# A minibinder against an alphaproteobacterial acetyltransferase family protein

The binder covered a stretch of β-strands on the target, an acetyltransferase family protein from Alphaproteobacteria, together with the adjoining loops and one side of a helix. Its 84 residues presented a short strand, two helices (helices 2 and 3) and the loop between them to this surface. Every structure and effect described here was computed, and none came from a binding measurement.

Target sequence: MFTAESDNQEILGFVIGKLMPALEVYNPGGLTLMIDDFCVQSENLWQSVGAKLIEETKAAAKARGATQILIVCGAHDHPKRKFLSEQNLQVASEWFVGGIA

Starting binder sequence: VKVTELDFSKKGLERQAESVTSSEEVPVAALLKIIRFRAKVKGRGLSRRSRRRIFKDLKKAGVPENVLRLVRSVFRRAYRRRSQ

Here is the predicted structure of the unmutated complex.
């Protein structure tokens, strides 16, 4: 886990990831860094704080044998989705949900 | 902007405890800050997957049961915001 803080010790963002075996359909060899909790305080912080967080977590995961990164993004989190598309990442899959009534 | 690694493995807790008198305080204080932040930004605390992972890492690191109970309490308080 990584956290980003201002000079006043205010949290500006965080990222939580897990090393796991690569998914069968995207198996480059080595481990996958799965990030399922990653947010920043406000939209304008993605390019600065978000970029710093993803850089640090990728470096730590690479040192532990990760060769791939996989990031969960909510379907309606448009600022995060835009940021991720600018990080040399592409959409791998989408999850659709509905009630069974 | 200062980026800090919070590592809940045994090695991570030992490294973080070098700046405090007890390793027990590190996970509770850090989790409180993150949960307050996520509730402010997303309207709720950490995901179930994140909570399960953090708890598993703390248990594997040999964190005392009284500290684990405090962590559970912190996670549970985040769910009670809409409580009636």
């Amino acid at each position: 886990m990584f956290t980003a803080e201002s000079d006043n010790q205010e949290i500006l963002g965080f990222v939580i990831g897990k090393l796991m075996p690569a998914l069968e359909v995207y198996n480059p060899g080595g481990l996958t860094l799965m990030i399922d909790d990653f947010c920043v305080q406000s939209e304008n912080l993605w390019q600065s704080v978000g970029a710093k967080l993803i850089e640090e977590t990728k470096a730590a995961a690479k040192a532990r044998g990760a060769t791939q990164i996989l990031i969960v993004c909510g379907a309606h989190d448009h600022p995060k989705r835009k940021f991720l598309s600018e990080q040399n990442l592409q959409v791998a899959s989408e999850w659709f949900v509905g009630g069974i009534a | 902007v200062k980026v800090t690694e919070l590592d809940f493995s045994k090695k991570g807790l030992e490294r973080q405890a070098e700046s405090v008198t007890s390793s027990e305080e590190v996970p509770v204080a850090a989790l409180l800050k993150i949960i307050r932040f996520r509730a402010k930004v997303k309207g709720r605390g950490l995901s179930r997957r994140s909570r399960r992972r953090i708890f598993k890492d703390l248990k594997k690191a040999g964190v005392p049961e009284n500290v684990l109970r405090l962590v559970r309490s912190v996670f549970r308080r985040a769910y009670r915001r809409r409580s009636q």

Each step introduced one or more mutations into the working design, the best binder up to that point, and was judged against it.

## The binder strand and its surroundings

Step 1 combined E5D and D7A, and predicted binding was essentially unchanged. The shorter Asp5 still lay against target Phe2 but lacked the salt bridge that binder Glu5 had made with target Arg64. Ala7 gave up a marginal contact with the same arginine, and binder Ser47 lost a backbone hydrogen bond to target Asp37. These polar contacts appeared dispensable, but the starting design was kept.

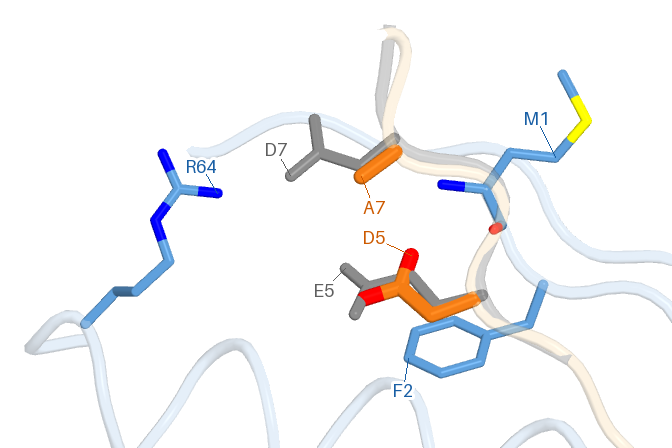
E5D and D7A near target Met1, Phe2 and Arg64, with old side chains in gray, new ones in orange and target residues in blue. The close-ups each come from a single predicted structure, whose polar contacts are dashed; the description keeps to bonds found in a majority of the models.

In step 2, E5T, L6T, K40E and I54R weakened the modelled interaction and were discarded. The variant could not be placed reliably on the target. Binder Leu6 and Ile54 had both rested on target Met1, so polar replacements may have deprived it of a nonpolar cover. Binder Glu5 had contacted target Phe2 and Arg64, whereas Lys40 had no consistent partner.

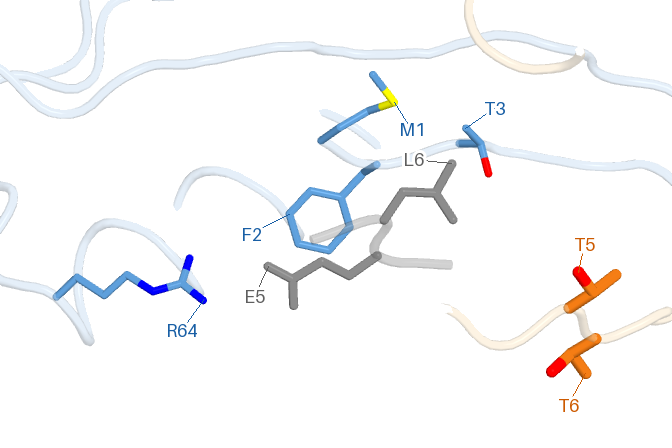
L6T and E5T, overlaid on the earlier pose, with target Met1, Phe2, Thr3 and Arg64.

Step 3 introduced L6W, K33M, F37V and V41F; computed binding went down, and the set was dropped. No dependable binding mode emerged. Binder Phe37 had spread across target Ile11 to Phe14 and Cys39 to Gln41, an area that valine could hardly cover. The variant also removed the salt bridge from binder Lys33 to target Glu5 and added bulk at positions facing target Met1 and Gln41, so the cause remained open.

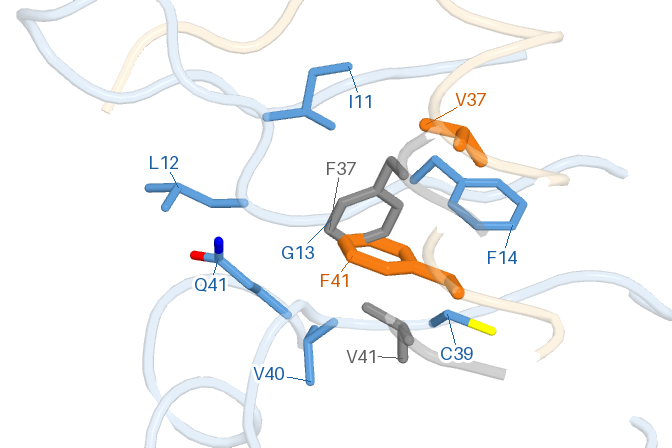
F37V and V41F beside target Ile11 to Phe14 and Cys39 to Gln41.

## Helix 2 and the flanking contacts

With R38N alone in step 4, predicted binding was stronger, and the variant became the working design. Asn38 kept the contact with target Phe14 but gave up the arginine's salt bridge to target Asp37. Nearby, binder Lys42, Leu46 and Ser47 gained packing against target Cys39, Asp37 and Asp36, respectively, while binder Val41 lost target Gln41. The smaller side chain may have let the end of helix 2 and the following loop settle closer, outweighing the lost ion pair.

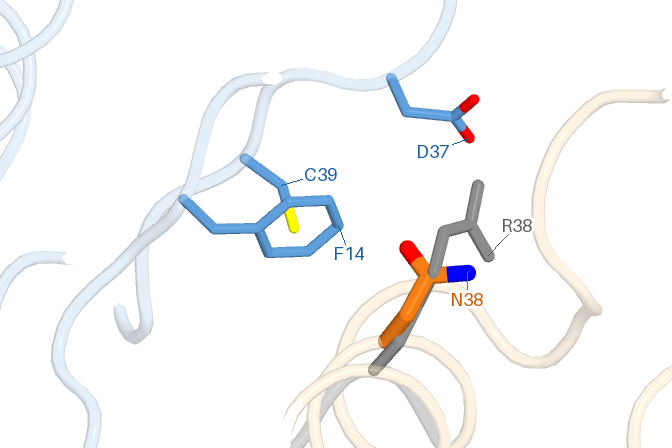
R38N with target Phe14, Asp37 and Cys39.

The step 5 mutations, V1Y, V3E, I34L and F37L, were predicted to destabilize the complex severely and were rejected. The binder's position became uncertain. Binder Val3 had sat among target Phe2, Ala4, Lys52 and Glu56, where a glutamate would bring charge to a partly nonpolar site. Binder Val1 had touched target Val49, and Ile34 and Phe37 had shared target Phe14, so several packing sites changed at once.

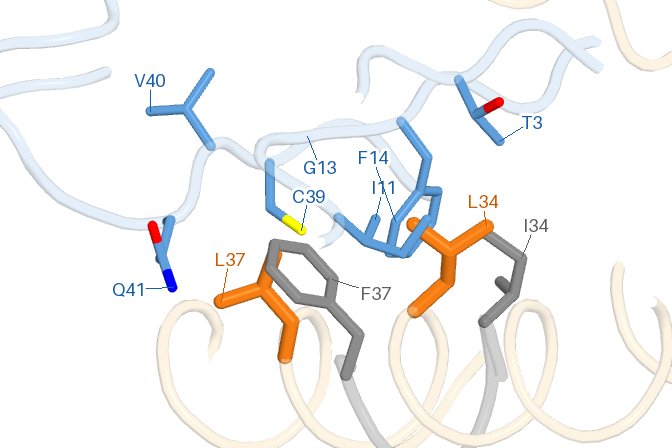
F37L and I34L near target Thr3, Ile11, Phe14, Cys39 and Gln41.

Step 6 made the single mutation V3N, and computed binding fell sharply. The variant had no credible docked arrangement and was not kept. Asparagine is close to valine in size, but its amide needs hydrogen-bond partners and it favors β-strands less. The result suggested that the site between target Phe2, Ala4, Lys52 and Glu56 required a nonpolar, strand-forming residue.

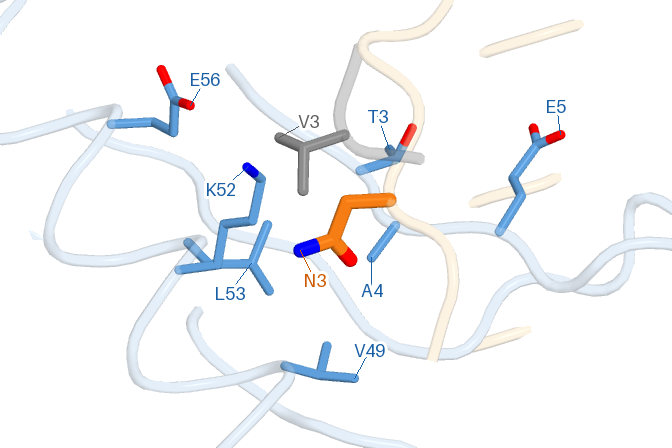
V3N among target Ala4, Val49, Lys52, Leu53 and Glu56.

L6M, K33E, S50M and R53I followed in step 7 and made the modelled interaction much weaker, so none was retained. No placement was convincing. K33E put a negative charge where the lysine had paired with target Glu5. S50M and R53I removed side chains that had hydrogen-bonded to target Asp37 and the Gly17 backbone, and L6M altered a contact with target Met1. Their separate effects were unresolved.

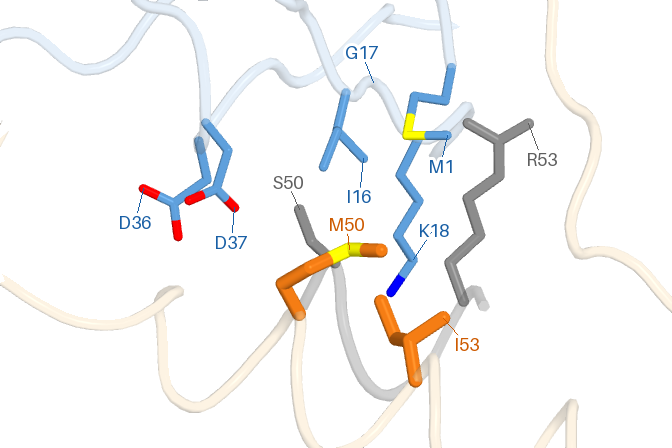
S50M and R53I near target Ile16, Gly17, Lys18, Asp36 and Asp37.

Step 8 brought together F8L, S9T, I34V and K42Q. Computed binding went up, and all four entered the working design. Val34 retained target Met1 and Phe14 but lost Thr3, Leu8 only grazed target Met1, and Thr9 stayed clear of the target. Gln42 kept target Cys39 without the lysine's salt bridge to Asp77. Elsewhere, binder Ile54 gained contact with target Met1, binder Leu6 lost target Thr3, and binder Glu25 came near the like-charged target Glu5. These changes did not readily explain the gain.

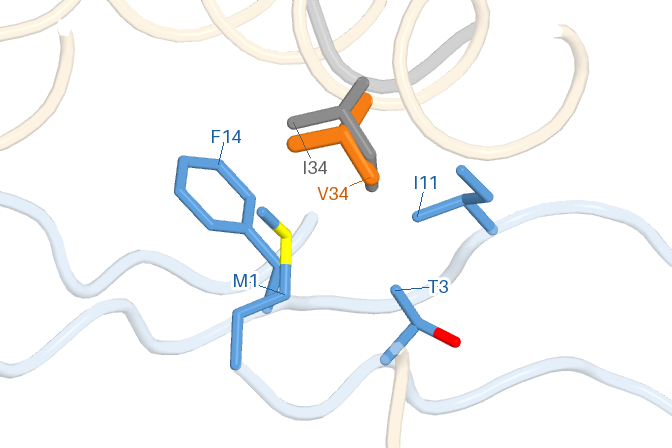
I34V with target Met1, Thr3, Ile11 and Phe14.

## Helix 3, the connecting loop and their neighbors

In step 9, K2R and R53M were predicted to stabilize the complex, and both were carried forward. Arg2 preserved the main-chain hydrogen bond to target Glu5. Met53 exchanged the arginine's hydrogen bond to the target Gly17 backbone for packing on Gly17 and Lys18. A flexible nonpolar side chain may have suited that surface and avoided a positive charge beside the lysine, although neither mutation was tested alone.

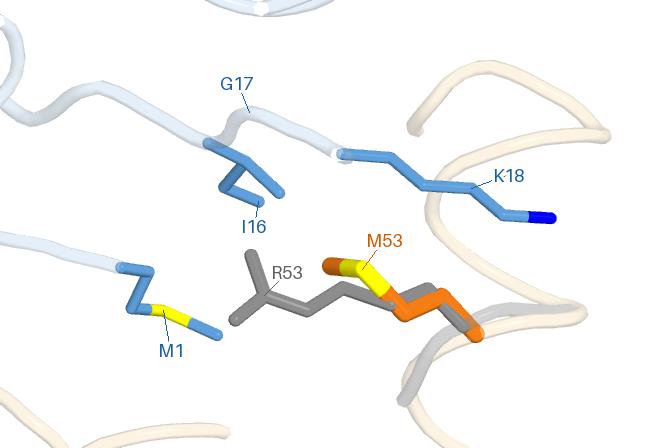
R53M near target Met1, Ile16, Gly17 and Lys18.

L31P, the only mutation in step 10, left predicted binding far weaker and was discarded. The model no longer settled on a pose, even though binder Leu31 had only brushed target Met1. Proline lacks the backbone NH needed for helical hydrogen bonding, so it probably distorted helix 2, which carried much of the interface.

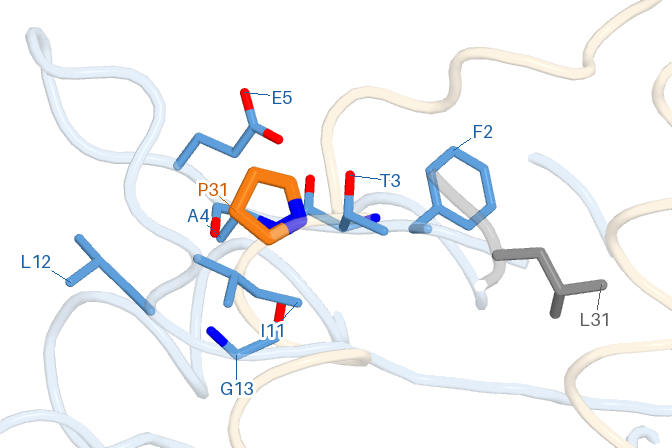
L31P, overlaid on the earlier pose, with target Phe2 to Glu5 and Ile11 to Gly13.

Step 11 paired L6V with L46R, and computed binding dropped steeply, leaving the working design as it was. The variant's placement was unreliable. Binder Leu46 had lain on target Phe14, Ile16 and Asp37, a largely nonpolar patch that plausibly suited leucine better than a long, charged arginine. The shorter Val6 may also have reached target Met1 less well.

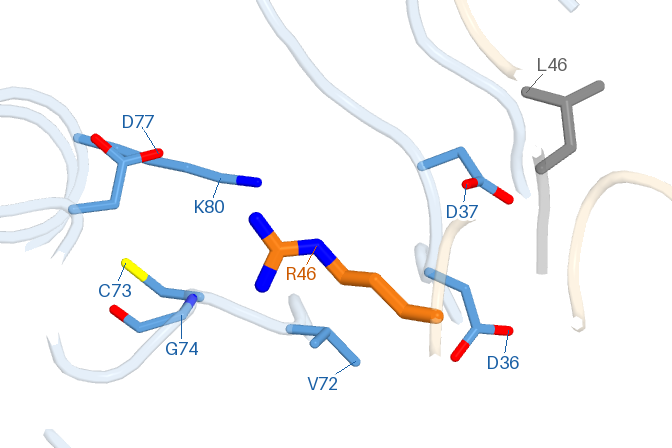
L46R, overlaid on the earlier pose, with target Asp36, Asp37, Val72 to Gly74, Asp77 and Lys80.

For F37L, N38R, L46F and M53R in step 12, the modelled interaction was far weaker, and the set was rejected. No trustworthy complex was obtained. The variant restored arginines at binder positions 38 and 53, both replaced in earlier favorable steps. It also reshaped both Phe37 and Leu46, which flanked target Phe14, so no single mutation could be blamed.

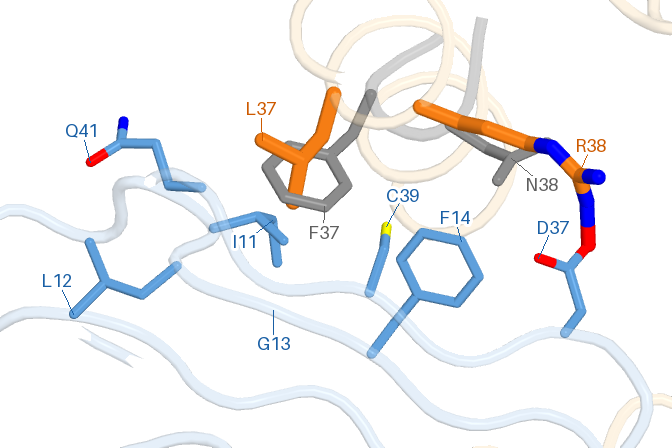
F37L and N38R beside target Ile11 to Phe14, Asp37, Cys39 and Gln41.

## The strand pair and the helical face

Step 13 tested V3I and T4S, which left computed binding about level and were not adopted. Ile3 touched the same target residues as valine: Phe2, Ala4, Lys52, Leu53 and Glu56. Ser4 maintained the main-chain hydrogen bond to target Thr3. Unlike asparagine, isoleucine preserved the branched, nonpolar character of position 3, which probably explained its tolerance.

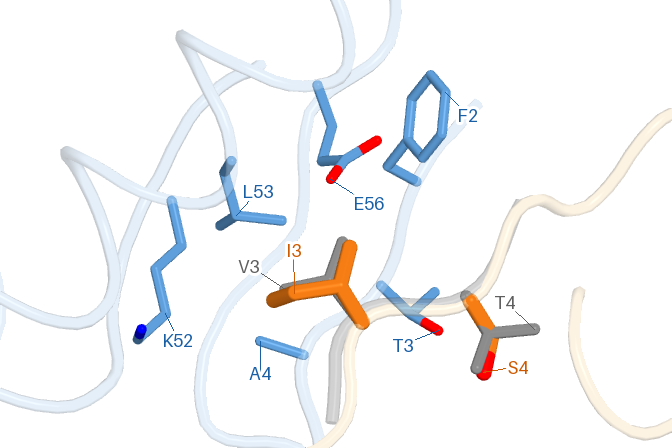
V3I and T4S with target Phe2, Thr3, Ala4, Lys52, Leu53 and Glu56.

When step 14 combined V3I with A30L, K33R and K60E, predicted binding became stronger, and this variant took over as the working design. Leu30 reached target Thr3, which alanine had not. Arg33 kept the salt bridge to target Glu5 and the hydrogen bond to the Gln9 backbone, and added packing on Ile11. Ile3 held its site apart from target Leu53, Glu60 stayed off the interface, and binder Val34 lost target Met1. The added packing from helix 2 was a plausible source of the gain, but it was not isolated.

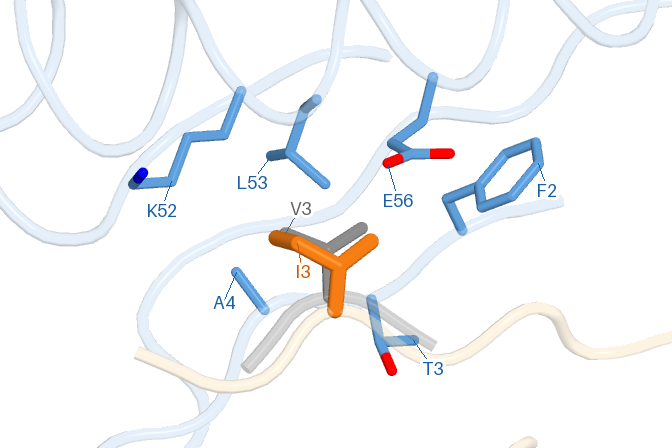
V3I among target Phe2, Thr3, Ala4, Lys52, Leu53 and Glu56.

V1P in step 15 had no clear effect on predicted binding and was not kept. Binder Val1 had made only glancing contacts, and proline retained those with target Glu5, Leu12 and Val49. At the chain terminus, proline presumably had little regular structure to disturb.

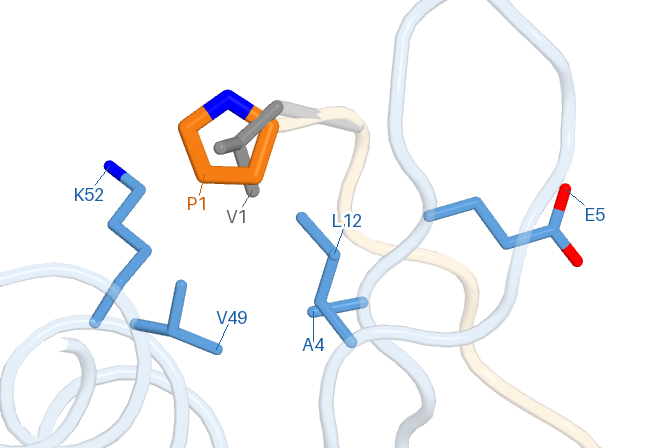
V1P near target Ala4, Glu5, Leu12, Val49 and Lys52.

Step 16 examined T4S by itself; the modelled interaction stayed about the same, and threonine was retained. The hydrogen bond to target Thr3 persisted, as expected for a bond between main chains. New packing of binder Val1 on target Val49 and binder Ile3 on target Leu53 brought no evident benefit.

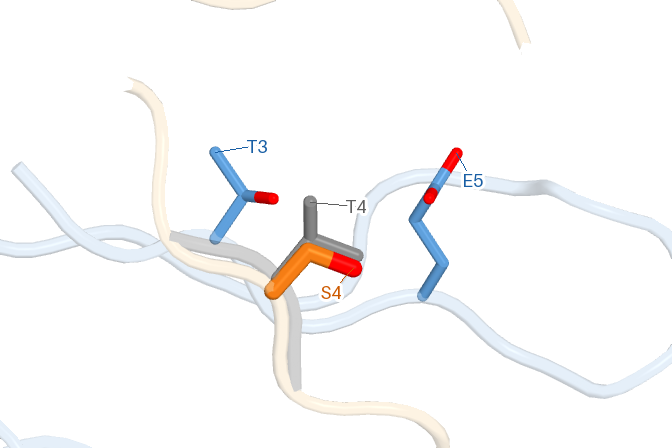
T4S with target Thr3 and Glu5.

T4H, E5K, V34A and R44I, introduced in step 17, were predicted to destabilize the complex greatly and were dropped. Much of the interface nevertheless persisted. His4 kept the bond to target Thr3 and touched target Glu5, Ala34 still met target Phe14, and Ile44 lost only a faint contact with target Asp37. Lys5 stayed on target Phe2 but lost the salt bridge to Arg64. Because that bridge had seemed dispensable in step 1, repulsion from Arg64 or thinner packing by alanine were likelier causes, though the contacts established neither.

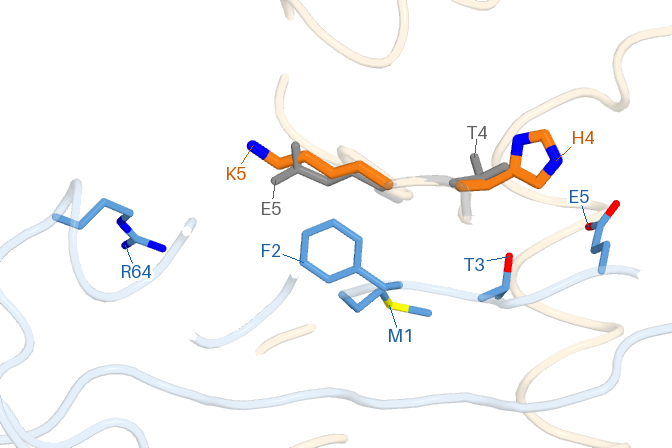
T4H and E5K near target Met1, Phe2, Thr3, Glu5 and Arg64.

After A39F in step 18, computed binding was virtually unaltered, and the working design stood. Neither alanine nor phenylalanine engaged the target consistently, so the added ring apparently had nothing there to pack against.

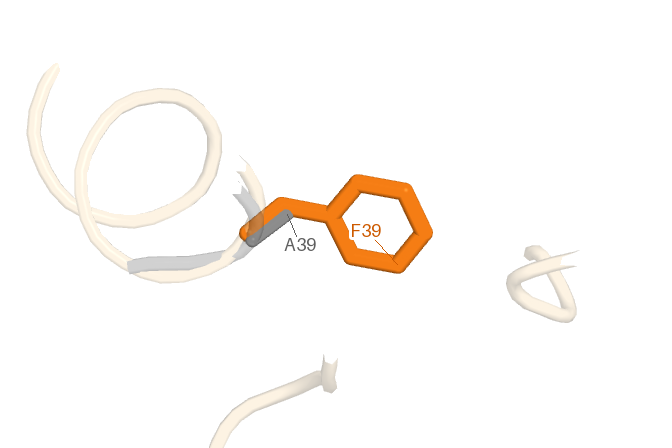
A39F, with no target residue close enough to be drawn.

Step 19 applied I3Q, E5W, L6W and M53N, which made predicted binding much weaker and were rejected. The binder shifted, and Gln3, Trp5 and Trp6 all lacked stable contact with the target, removing the main-chain bond to target Met1 and the packing on Phe2. Asn53 retained target Lys18 but not Gly17, and binder Arg49 lost target Lys18 and Met20. New contacts from helix 2 to target Met1 and Val40 evidently did not compensate for the disengaged strand positions.

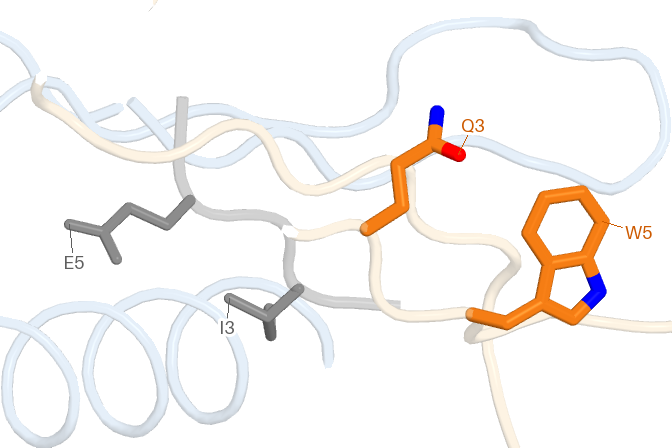
I3Q and E5W, with the earlier binder overlaid on the new pose and no target residue close enough to be drawn.

## The complete interface

The best design was the one from step 14. It carried K2R, V3I, F8L, S9T, A30L, K33R, I34V, R38N, K42Q, R53M and K60E. Its interface was modelled with confidence, and its predicted binding was far stronger than that of the starting design.

Final binder sequence: VRITELDLTKKGLERQAESVTSSEEVPVALLLRVIRFNAKVQGRGLSRRSRRMIFKDLKEAGVPENVLRLVRSVFRRAYRRRSQ

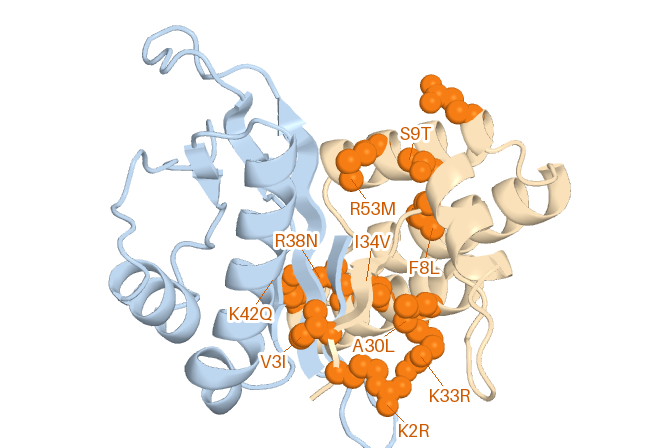
The final complex, with the target in pale blue, the binder in pale orange and side chains that differ from the start as orange spheres.

The predictions favored a binder strand paired through main-chain hydrogen bonds from positions 2, 4 and 6 to target Glu5, Thr3 and Met1. Position 3 needed a branched nonpolar side chain, valine or isoleucine, against target Phe2, Ala4, Lys52 and Glu56. Position 4 accepted threonine or serine, and position 5 either acidic residue. Binder Leu6 and Ile54 covered target Met1.

On helix 2, the favored arrangement placed aromatic Phe37 across the target strands and compact Val34 and Asn38 on target Phe14, with Leu30 on target Thr3 and a positive residue at position 33 opposite target Glu5. Beyond that helix, binder Leu46 covered target Phe14 and Ile16, Ser47 and Ser50 hydrogen-bonded to target Asp37, Arg49 paired with target Asp36, and Met53 lay on target Gly17 and Lys18. Most of these preferences rested on contacts and combined mutations.

Single mutations argued most clearly against a polar residue such as asparagine at position 3, proline within helix 2, and arginine at position 38 despite its salt bridge. Combined mutations also cautioned against replacing Leu6, Phe37 or Leu46, or reversing the charge at positions 5 and 33. Overall, the predictions favored an intact strand pair and well-fitted packing around target Phe14 over additional salt bridges.